# Designing a minibinder against RaiA

The target is the ribosome-associated translation inhibitor RaiA from Acetobacteraceae.

Target sequence: MQPKPPTDGDAASRIIVSGHQVDVGDALRAHATEQLEALGRKYFDKAEDATCTFSRTGKGGFGCTIRVHSGRGLYFDGEAEHAAAPGAFAQALEHVAKQLRRRKRELREDKPVNPTRDGVL

Starting minibinder: SDNYSVAEMAGLFIAAMESFSPEAERRFARLLRRHQRRDPGFARRVYDALPEEYKEVFRFFLRIYFGPNQ

The predicted pose of the binder on its target:
């Protein structure tokens, strides 16, 4: 018998939004959390883990680093700087989204990259 | 009559967000609530006046401090 009960904990995403030496407010944390949840629902068939860290750049701007770990053991990283913290988040998220779109396209083709005709080694 | 214009309130929201201060965020919420009570639609006009980078964050701010309905 397989006694491992399916808990919804395995299906639930774990998303952490934090600041490096800054305290992320509720509005920005909620926005970032929802966007990362939506990203996971769009690209993953299993729950994702994600971290999103905001920082100051020392030049009066902000940085954002996003790391996404899929339930299939894949990692996707994005980072950006912007004069506004939400802008840094948006650009970092777009970098992750581009990687996910590329990966999804590769999986849809359902075949290995095809070296048949040209790139033969 | 309000103490702050729509444009001034948009600037105050940006400053609160850039401070990374939950206290500044709550102070802004009380200020916006006062304006909204006297002028329905004020918060919507602040939203419209915000730079694009801040519009979605403001929507979540409203959800947190003004309830779930839009």
């Amino acid at each position: 018998m397989q006694p491992k009960p399916p808990t919804d904990g395995d299906a639930a995403s774990r998303i952490i939004v934090s600041g490096h030496q800054v305290d992320v407010g509720d509005a920005l944390r909620a926005h970032a959390t929802e966007q990362l949840e939506a990203l996971g629902r769009k690209y993953f068939d299993k729950a994702e883990d994600a971290t999103c860290t905001f920082s100051r750049t020392g030049k009066g701007g902000f940085g954002c680093t996003i790391r996404v770990h899929s339930g299939r053991g894949l990692y996707f990283d994005g980072e950006a700087e912007h004069a506004a913290a939400p802008g840094a988040f948006a650009q970092a998220l777009e970098h992750v989204a581009k990687q996910l779109r590329r990966r999804k396209r590769e999986l849809r083709e359902d075949k290995p990259v095809n070296p048949t005709r040209d790139g033969v080694l | 009559s309000d103490n702050y214009s729509v444009a001034e309130m948009a600037g105050l929201f940006i400053a609160a967000m850039e401070s990374f201060s939950p206290e500044a965020e709550r102070r802004f919420a009380r200020l916006l609530r006062r304006h909204q009570r006297r002028d329905p639609g004020f918060a919507r006009r602040v939203y419209d006046a915000l730079p694009e980078e801040y519009k979605e964050v403001f929507r979540f701010f409203l959800r947190i401090y003004f309830g779930p309905n839009q």

All structures and outcomes here are computed predictions, and none has been measured in an experiment.

## 1. E18L

With the starting design as the baseline, what does E18L in the binder's first helix do?

Result: The change is predicted to be harmful. Binder Glu18 rests against target Phe62, and with leucine the model cannot place the binder reliably. A hydrophobic side chain might seem a natural partner for an aromatic ring, so this contact alone does not explain the loss. Glu18 stays.

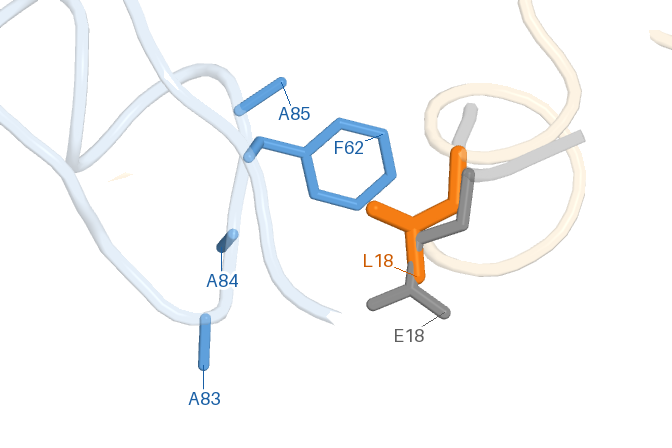
E18L is shown with the old side chain in gray, the new one in orange, and target Phe62, Ala83, Ala84 and Ala85 in blue. In every panel, a dashed line is a polar contact in that particular model; a bond that most other predictions lack is treated as absent in the text.

## 2. E56L and I64K

How does the design fare with E56L and I64K, both in helix 4?

Result: This variant scores below the baseline and is dropped. Binder Glu56 lies against target His31, and binder Ile64 against target Asp26. Lysine could in principle pair with that aspartate, but no dependable bound structure emerges to support the idea. Either change could be responsible.

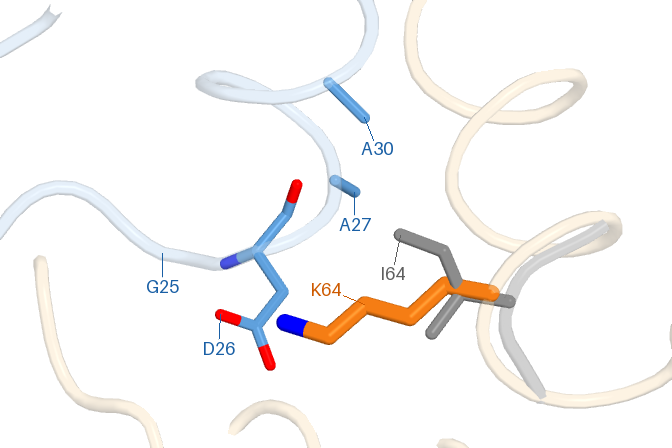
I64K is overlaid on the baseline's pose beside target Gly25, Asp26, Ala27 and Ala30.

## 3. E25R

What happens when E25R reverses a charge in helix 2?

Result: The calculation disfavors it. Binder Glu25 touches target Gly25 and Asp26 and hydrogen-bonds to the backbone of Asp26 and Ala27, where a target helix begins. Arginine would remove the like-charge pairing with Asp26, yet it leaves the binding mode uncertain. Exposed backbone NH groups at the start of a helix suit a carboxylate, and those bonds probably outweigh the repulsion. Glu25 is kept.

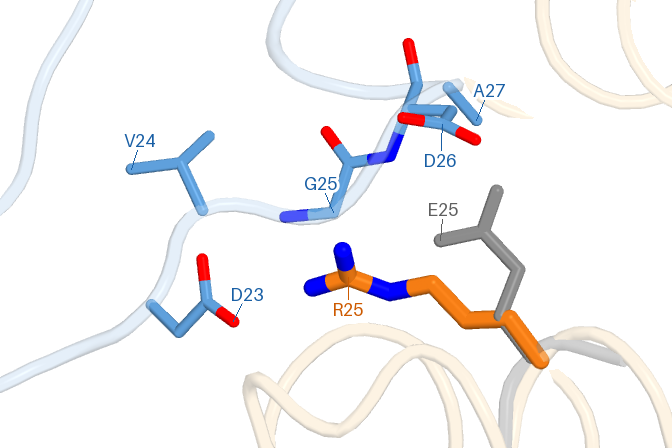
E25R is superimposed on the baseline's pose near target Asp23, Gly25, Asp26 and Ala27.

## 4. E25Y

How does an uncharged replacement, E25Y, compare with the baseline?

Result: It scores below the baseline, which stands. No trustworthy complex is modelled with tyrosine. Its bulky ring and lone hydroxyl are likely a poor substitute for the carboxylate that binder Glu25 presents to the backbone of target Asp26 and Ala27.

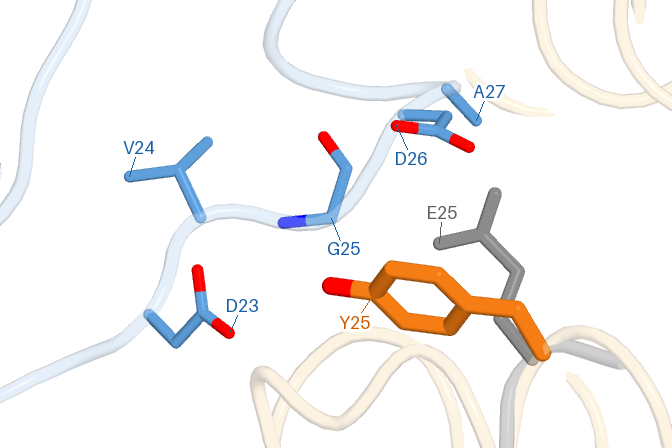
E25Y is laid onto the baseline's pose alongside the target stretch from Asp23 to Ala27.

## 5. F20Y and I64Y

What is the effect of two tyrosines, F20Y in the loop after helix 1 and I64Y in helix 4?

Result: The pair is predicted to be harmful and is not kept. Binder Phe20 nestles among target Val22, Asp23, Val24 and Phe62, while binder Ile64 meets target Asp26. The variant's placement is unresolved. A hydroxyl may be costly in the mostly nonpolar patch, or a ring may crowd Asp26, but the effects cannot be separated.

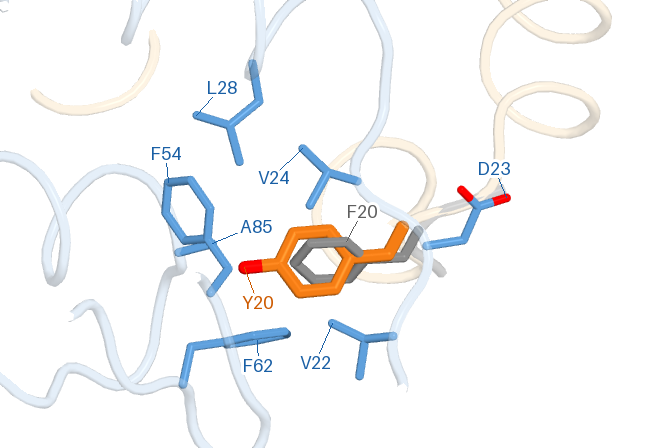
F20Y appears with target residues including Val22, Val24, Leu28, Phe54 and Phe62.

## 6. F20I

Does F20I, an exchange of one hydrophobic residue for another, help or hurt?

Result: Isoleucine is disfavored by the calculation. The fit of binder Phe20 against target Val22, Asp23, Val24 and Phe62 gives way to an ill-defined complex. Hydrophobicity alone seems insufficient: isoleucine is shorter and branches next to the backbone, so it may lack the reach or shape this patch needs. The baseline is unchanged.

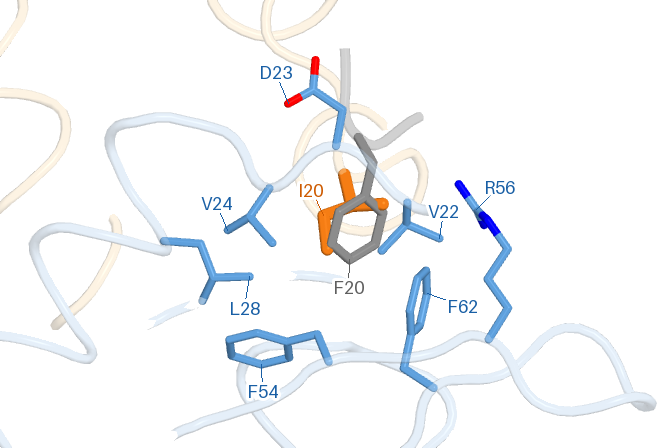
F20I is drawn near target Val22, Val24, Leu28, Phe54, Arg56 and Phe62.

## 7. F20S and P22S

What follows from placing serines in the loop and in helix 2, with F20S and P22S?

Result: The variant scores below the baseline and is set aside. It gives up the binder ring that covers target Val22, Val24 and Phe62, along with the proline that touches target Asp23, and no convincing arrangement is found. Serine offers little nonpolar surface and restrains the backbone less than proline, so both changes could contribute.

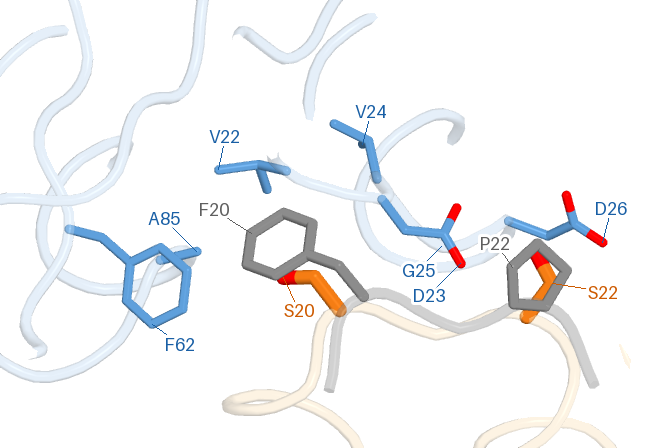
F20S and P22S are shown with target Val22 through Asp26, Phe62 and Ala85.

## 8. E25R and R59T

How does E25R fare when combined with R59T in helix 4?

Result: The combination is predicted to be harmful, and neither change is kept. Binder Arg59 has no lasting target contact in the baseline, whereas binder Glu25 bonds to the backbone of target Asp26 and Ala27. The variant cannot be positioned with confidence. E25R was already disfavored alone, and R59T does not rescue it.

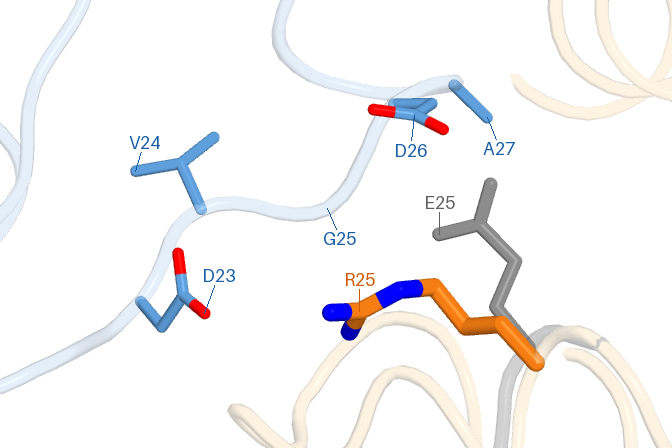
E25R is mapped onto the baseline's pose next to target Asp23 through Ala27.

## 9. F61L

What does F61L in helix 4 do to the design?

Result: It scores far above the baseline and becomes the new one. Binder Phe61 pressed against target Ala27, which Leu61 only grazes. Binder Phe60 now reaches Ala27, and binder Ser19 gains a backbone hydrogen bond with target Arg56, although binder Glu53 loses its contact with target His82. The larger ring may have kept neighboring residues from settling onto the target. A residue can apparently improve an interface while making less contact itself.

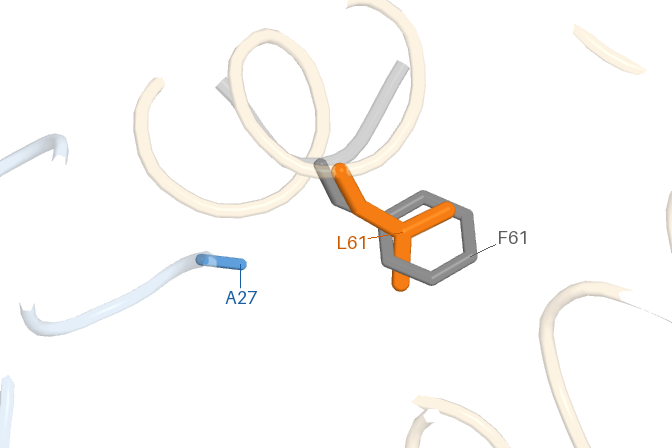
F61L is shown beside target Ala27.

## 10. E18L and F20M

On the baseline carrying Leu61, how do E18L and F20M fare together?

Result: They are strongly disfavored by the calculation and are not adopted. In this baseline, binder Glu18 touches target Phe62 and makes a backbone hydrogen bond with target Arg56. Binder Phe20 meets a broad target patch that includes Val22, Val24, Leu28, Phe54 and Ala85. The variant has no reliable bound geometry. E18L is a suspect given its earlier result, but the pair does not reveal methionine's own effect.

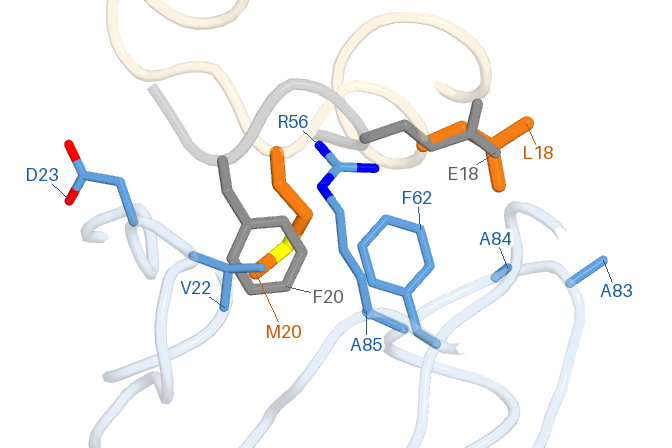
F20M and E18L appear with target residues including Val22, Asp23, Arg56, Phe62 and Ala85.

## 11. R59L and L61F

What comes of making R59L and L61F in helix 4?

Result: The variant falls far below the baseline and is discarded. Binder Arg59 forms a salt bridge with target Glu34 in the current baseline, which leucine cannot do, and L61F restores the ring beside target Ala27. The complex becomes uncertain. Undoing F61L plausibly explains much of the drop, and removing the charge may add to it.

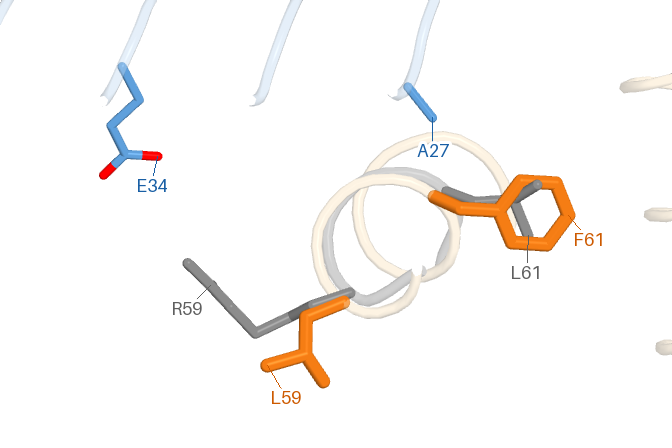
L61F and R59L are drawn with target Ala27 and Glu34.

## 12. L61Y and I64Y

How does helix 4 respond to L61Y and I64Y?

Result: The pair is predicted to be very harmful, so the baseline stands. Binder Leu61 lightly brushes target Ala27 and binder Ile64 leans on target Asp26, but with tyrosines no clear docking arrangement remains. Crowding at the start of the target helix would fit the earlier results with Phe61 and Tyr64, though neither tyrosine is tested alone.

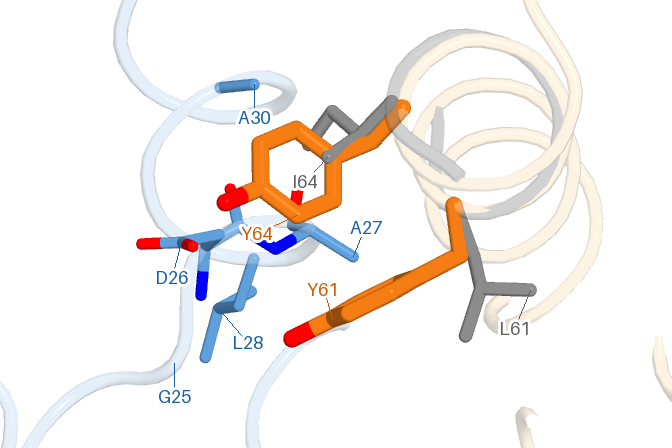
I64Y and L61Y are overlaid on the baseline's pose near target Asp26, Ala27, Leu28 and Ala30.

## 13. A16V and F20M

What happens when A16V in helix 1 accompanies F20M?

Result: The calculation favors this variant, and both changes join the baseline. Neither alanine nor valine at binder position 16 touches the target consistently. Binder Met20 keeps phenylalanine's contacts with target Val22, Val24 and Phe62 and adds Arg56, while giving up Asp23, Leu28, Phe54 and Ala85. Binder Glu18 also loses its contact with Phe62.

The contacts do not readily explain the gain. Flexible methionine may adapt well to the patch, or valine may improve the binder's own packing, but neither can be credited separately.

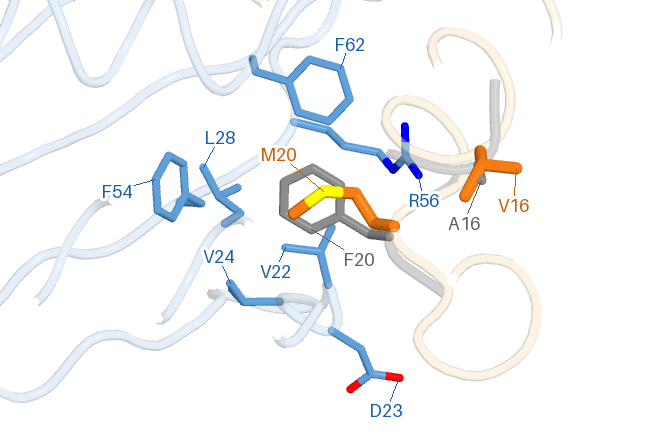
F20M and A16V are shown with target residues including Val22, Val24, Arg56 and Phe62.

## 14. E25K and Y65F

How do E25K in helix 2 and Y65F in helix 4 compare with the updated baseline?

Result: They score far below it and are left out. Binder Tyr65 only skims target Asp26, whereas binder Glu25 bonds to the backbone of Asp26 and Ala27. The model offers no dependable placement for the variant. Lysine's side chain cannot accept those hydrogen bonds, making E25K the likelier cause, although Y65F may contribute.

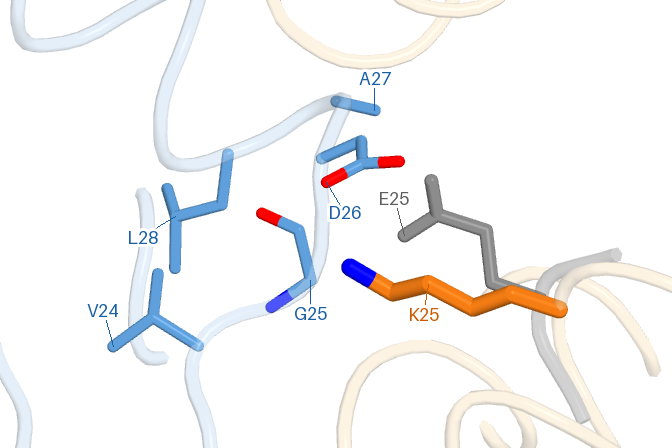
E25K is superimposed on the baseline's pose beside target Val24 through Leu28.

## 15. E25D and R63Q

What is the effect of shortening an acid with E25D while removing a helix 4 charge with R63Q?

Result: The calculation strongly disfavors the pair, and neither is kept. Binder Asp25 preserves the backbone hydrogen bonds to target Asp26 and Ala27 without the close like-charge pairing. Binder Gln63, however, loses arginine's salt bridge to target Glu34, and binder Phe60 parts from Ala27.

New contacts, from binder Met20 to target Leu28 and Phe54 and from binder Pro22 to target Gly25, do not compensate. The missing salt bridge is a plausible cause, but the shorter acid may also shift the binder.

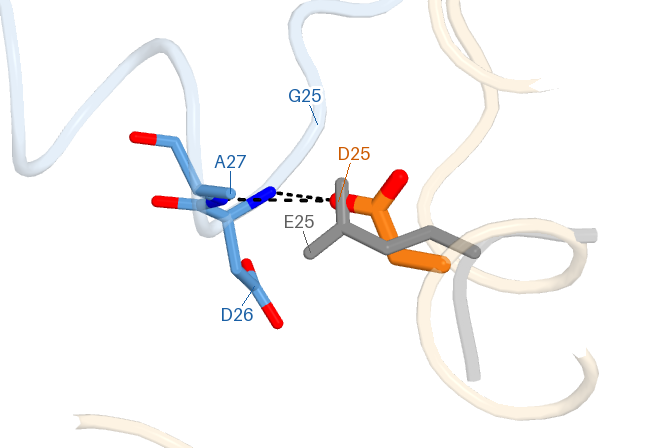
E25D is drawn with target Gly25, Asp26 and Ala27.

## 16. A7E and I14V

What do A7E and I14V, both in helix 1, do to the design?

Result: Together they are predicted to be helpful, and the variant becomes the baseline. Neither binder position makes a persistent target contact before or after, so the interface does not explain the gain. An effect on the binder's own fold or surface charge is possible, and the contribution of each change is unknown.

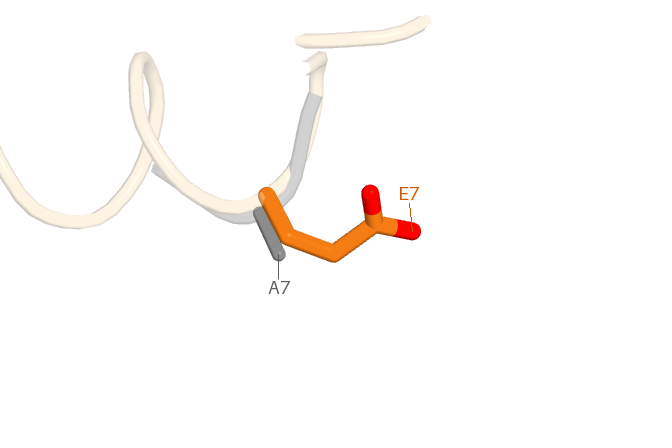
A7E is shown with no target residue close enough to be drawn.

## 17. Y54D

How does the design fare with Y54D in helix 4?

Result: It scores far below the baseline, so tyrosine stays. Binder Tyr54 lies over target Ala84 and Pro86, and with aspartate the binding mode is no longer well defined. Aromatic rings pack well against proline and alanine, and a short, charged side chain probably cannot cover this nonpolar surface.

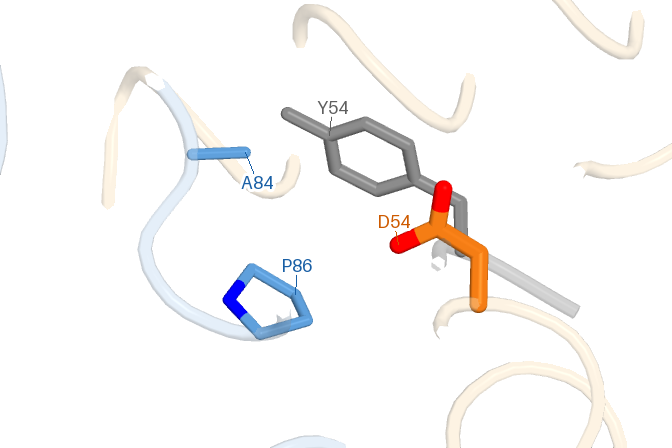
Y54D appears beside target Ala84 and Pro86.

## 18. E25M

What happens with E25M, which puts a nonpolar side chain of similar length in helix 2?

Result: The change is predicted to be very harmful, and Glu25 remains. Methionine cannot reproduce the binder carboxylate's hydrogen bonds to the backbone of target Asp26 and Ala27, and no reliable complex is obtained. Alongside the arginine and tyrosine results, this suggests that the position needs a strong hydrogen-bond acceptor.

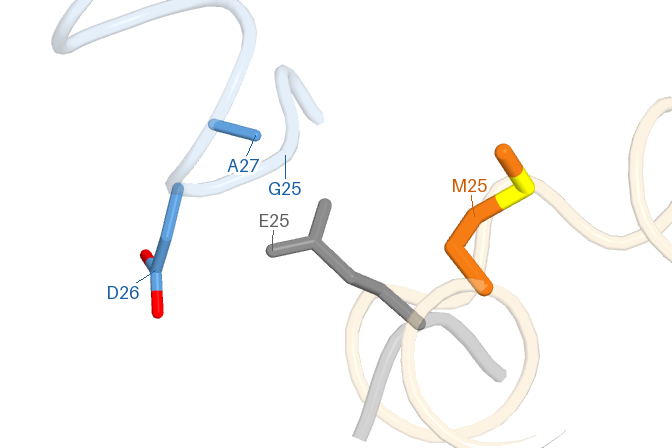
E25M is shown with target Gly25, Asp26 and Ala27.

## The resulting design

The best design overall is variant 16, which carries A7E, I14V, A16V, F20M and F61L. It scores far above the starting design, and its interface is predicted with confidence.

Final sequence: SDNYSVEEMAGLFVAVMESMSPEAERRFARLLRRHQRRDPGFARRVYDALPEEYKEVFRFLLRIYFGPNQ

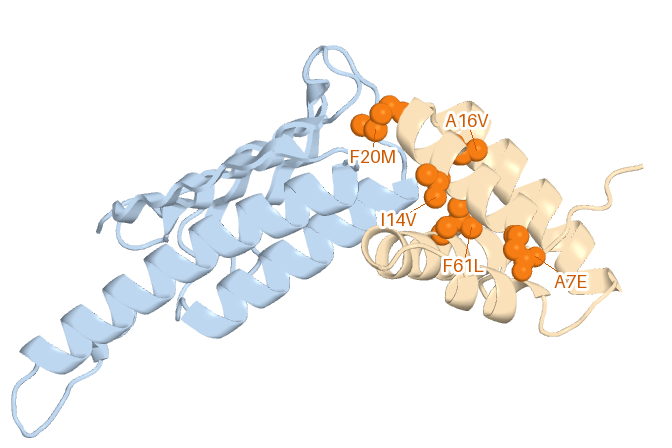
The whole final complex shows the target in pale blue and the binder in pale orange, with side chains that differ from the start as orange spheres.

## What RaiA wants from a binder

The predictions favor glutamate at binder position 25, hydrogen-bonded to the backbone of target Asp26 and Ala27 despite the neighboring negative charge. At binder position 20 they favor a long hydrophobic side chain against target Val22, Val24, Leu28 and Phe62: phenylalanine, or methionine together with Val16. Nearby, binder Glu18 and Ser19 make backbone hydrogen bonds with target Arg56, and binder Pro22 touches target Asp23 and Gly25.

Helix 4 carries the rest of the modelled interface. Binder Tyr54 covers target Ala84 and Pro86, and the nonpolar binder residues Val57, Phe60 and Ile64 line the target helix from Asp26 to Glu34, though Val57 and Phe60 are never varied. Binder Glu56 meets target His31, and binder Arg63 pairs with Glu34. Both appear worth keeping, but the evidence comes only from paired changes. Leucine in place of phenylalanine at binder position 61 gives the clearest predicted gain from a single change.

In the binder, the predictions argue against aromatic rings at position 61, basic, aromatic or nonpolar residues at 25, isoleucine at 20, leucine at 18 and aspartate at 54. Serine or tyrosine at 20 and lysine or tyrosine at 64 also look best avoided, with less certainty because each appears only alongside another change.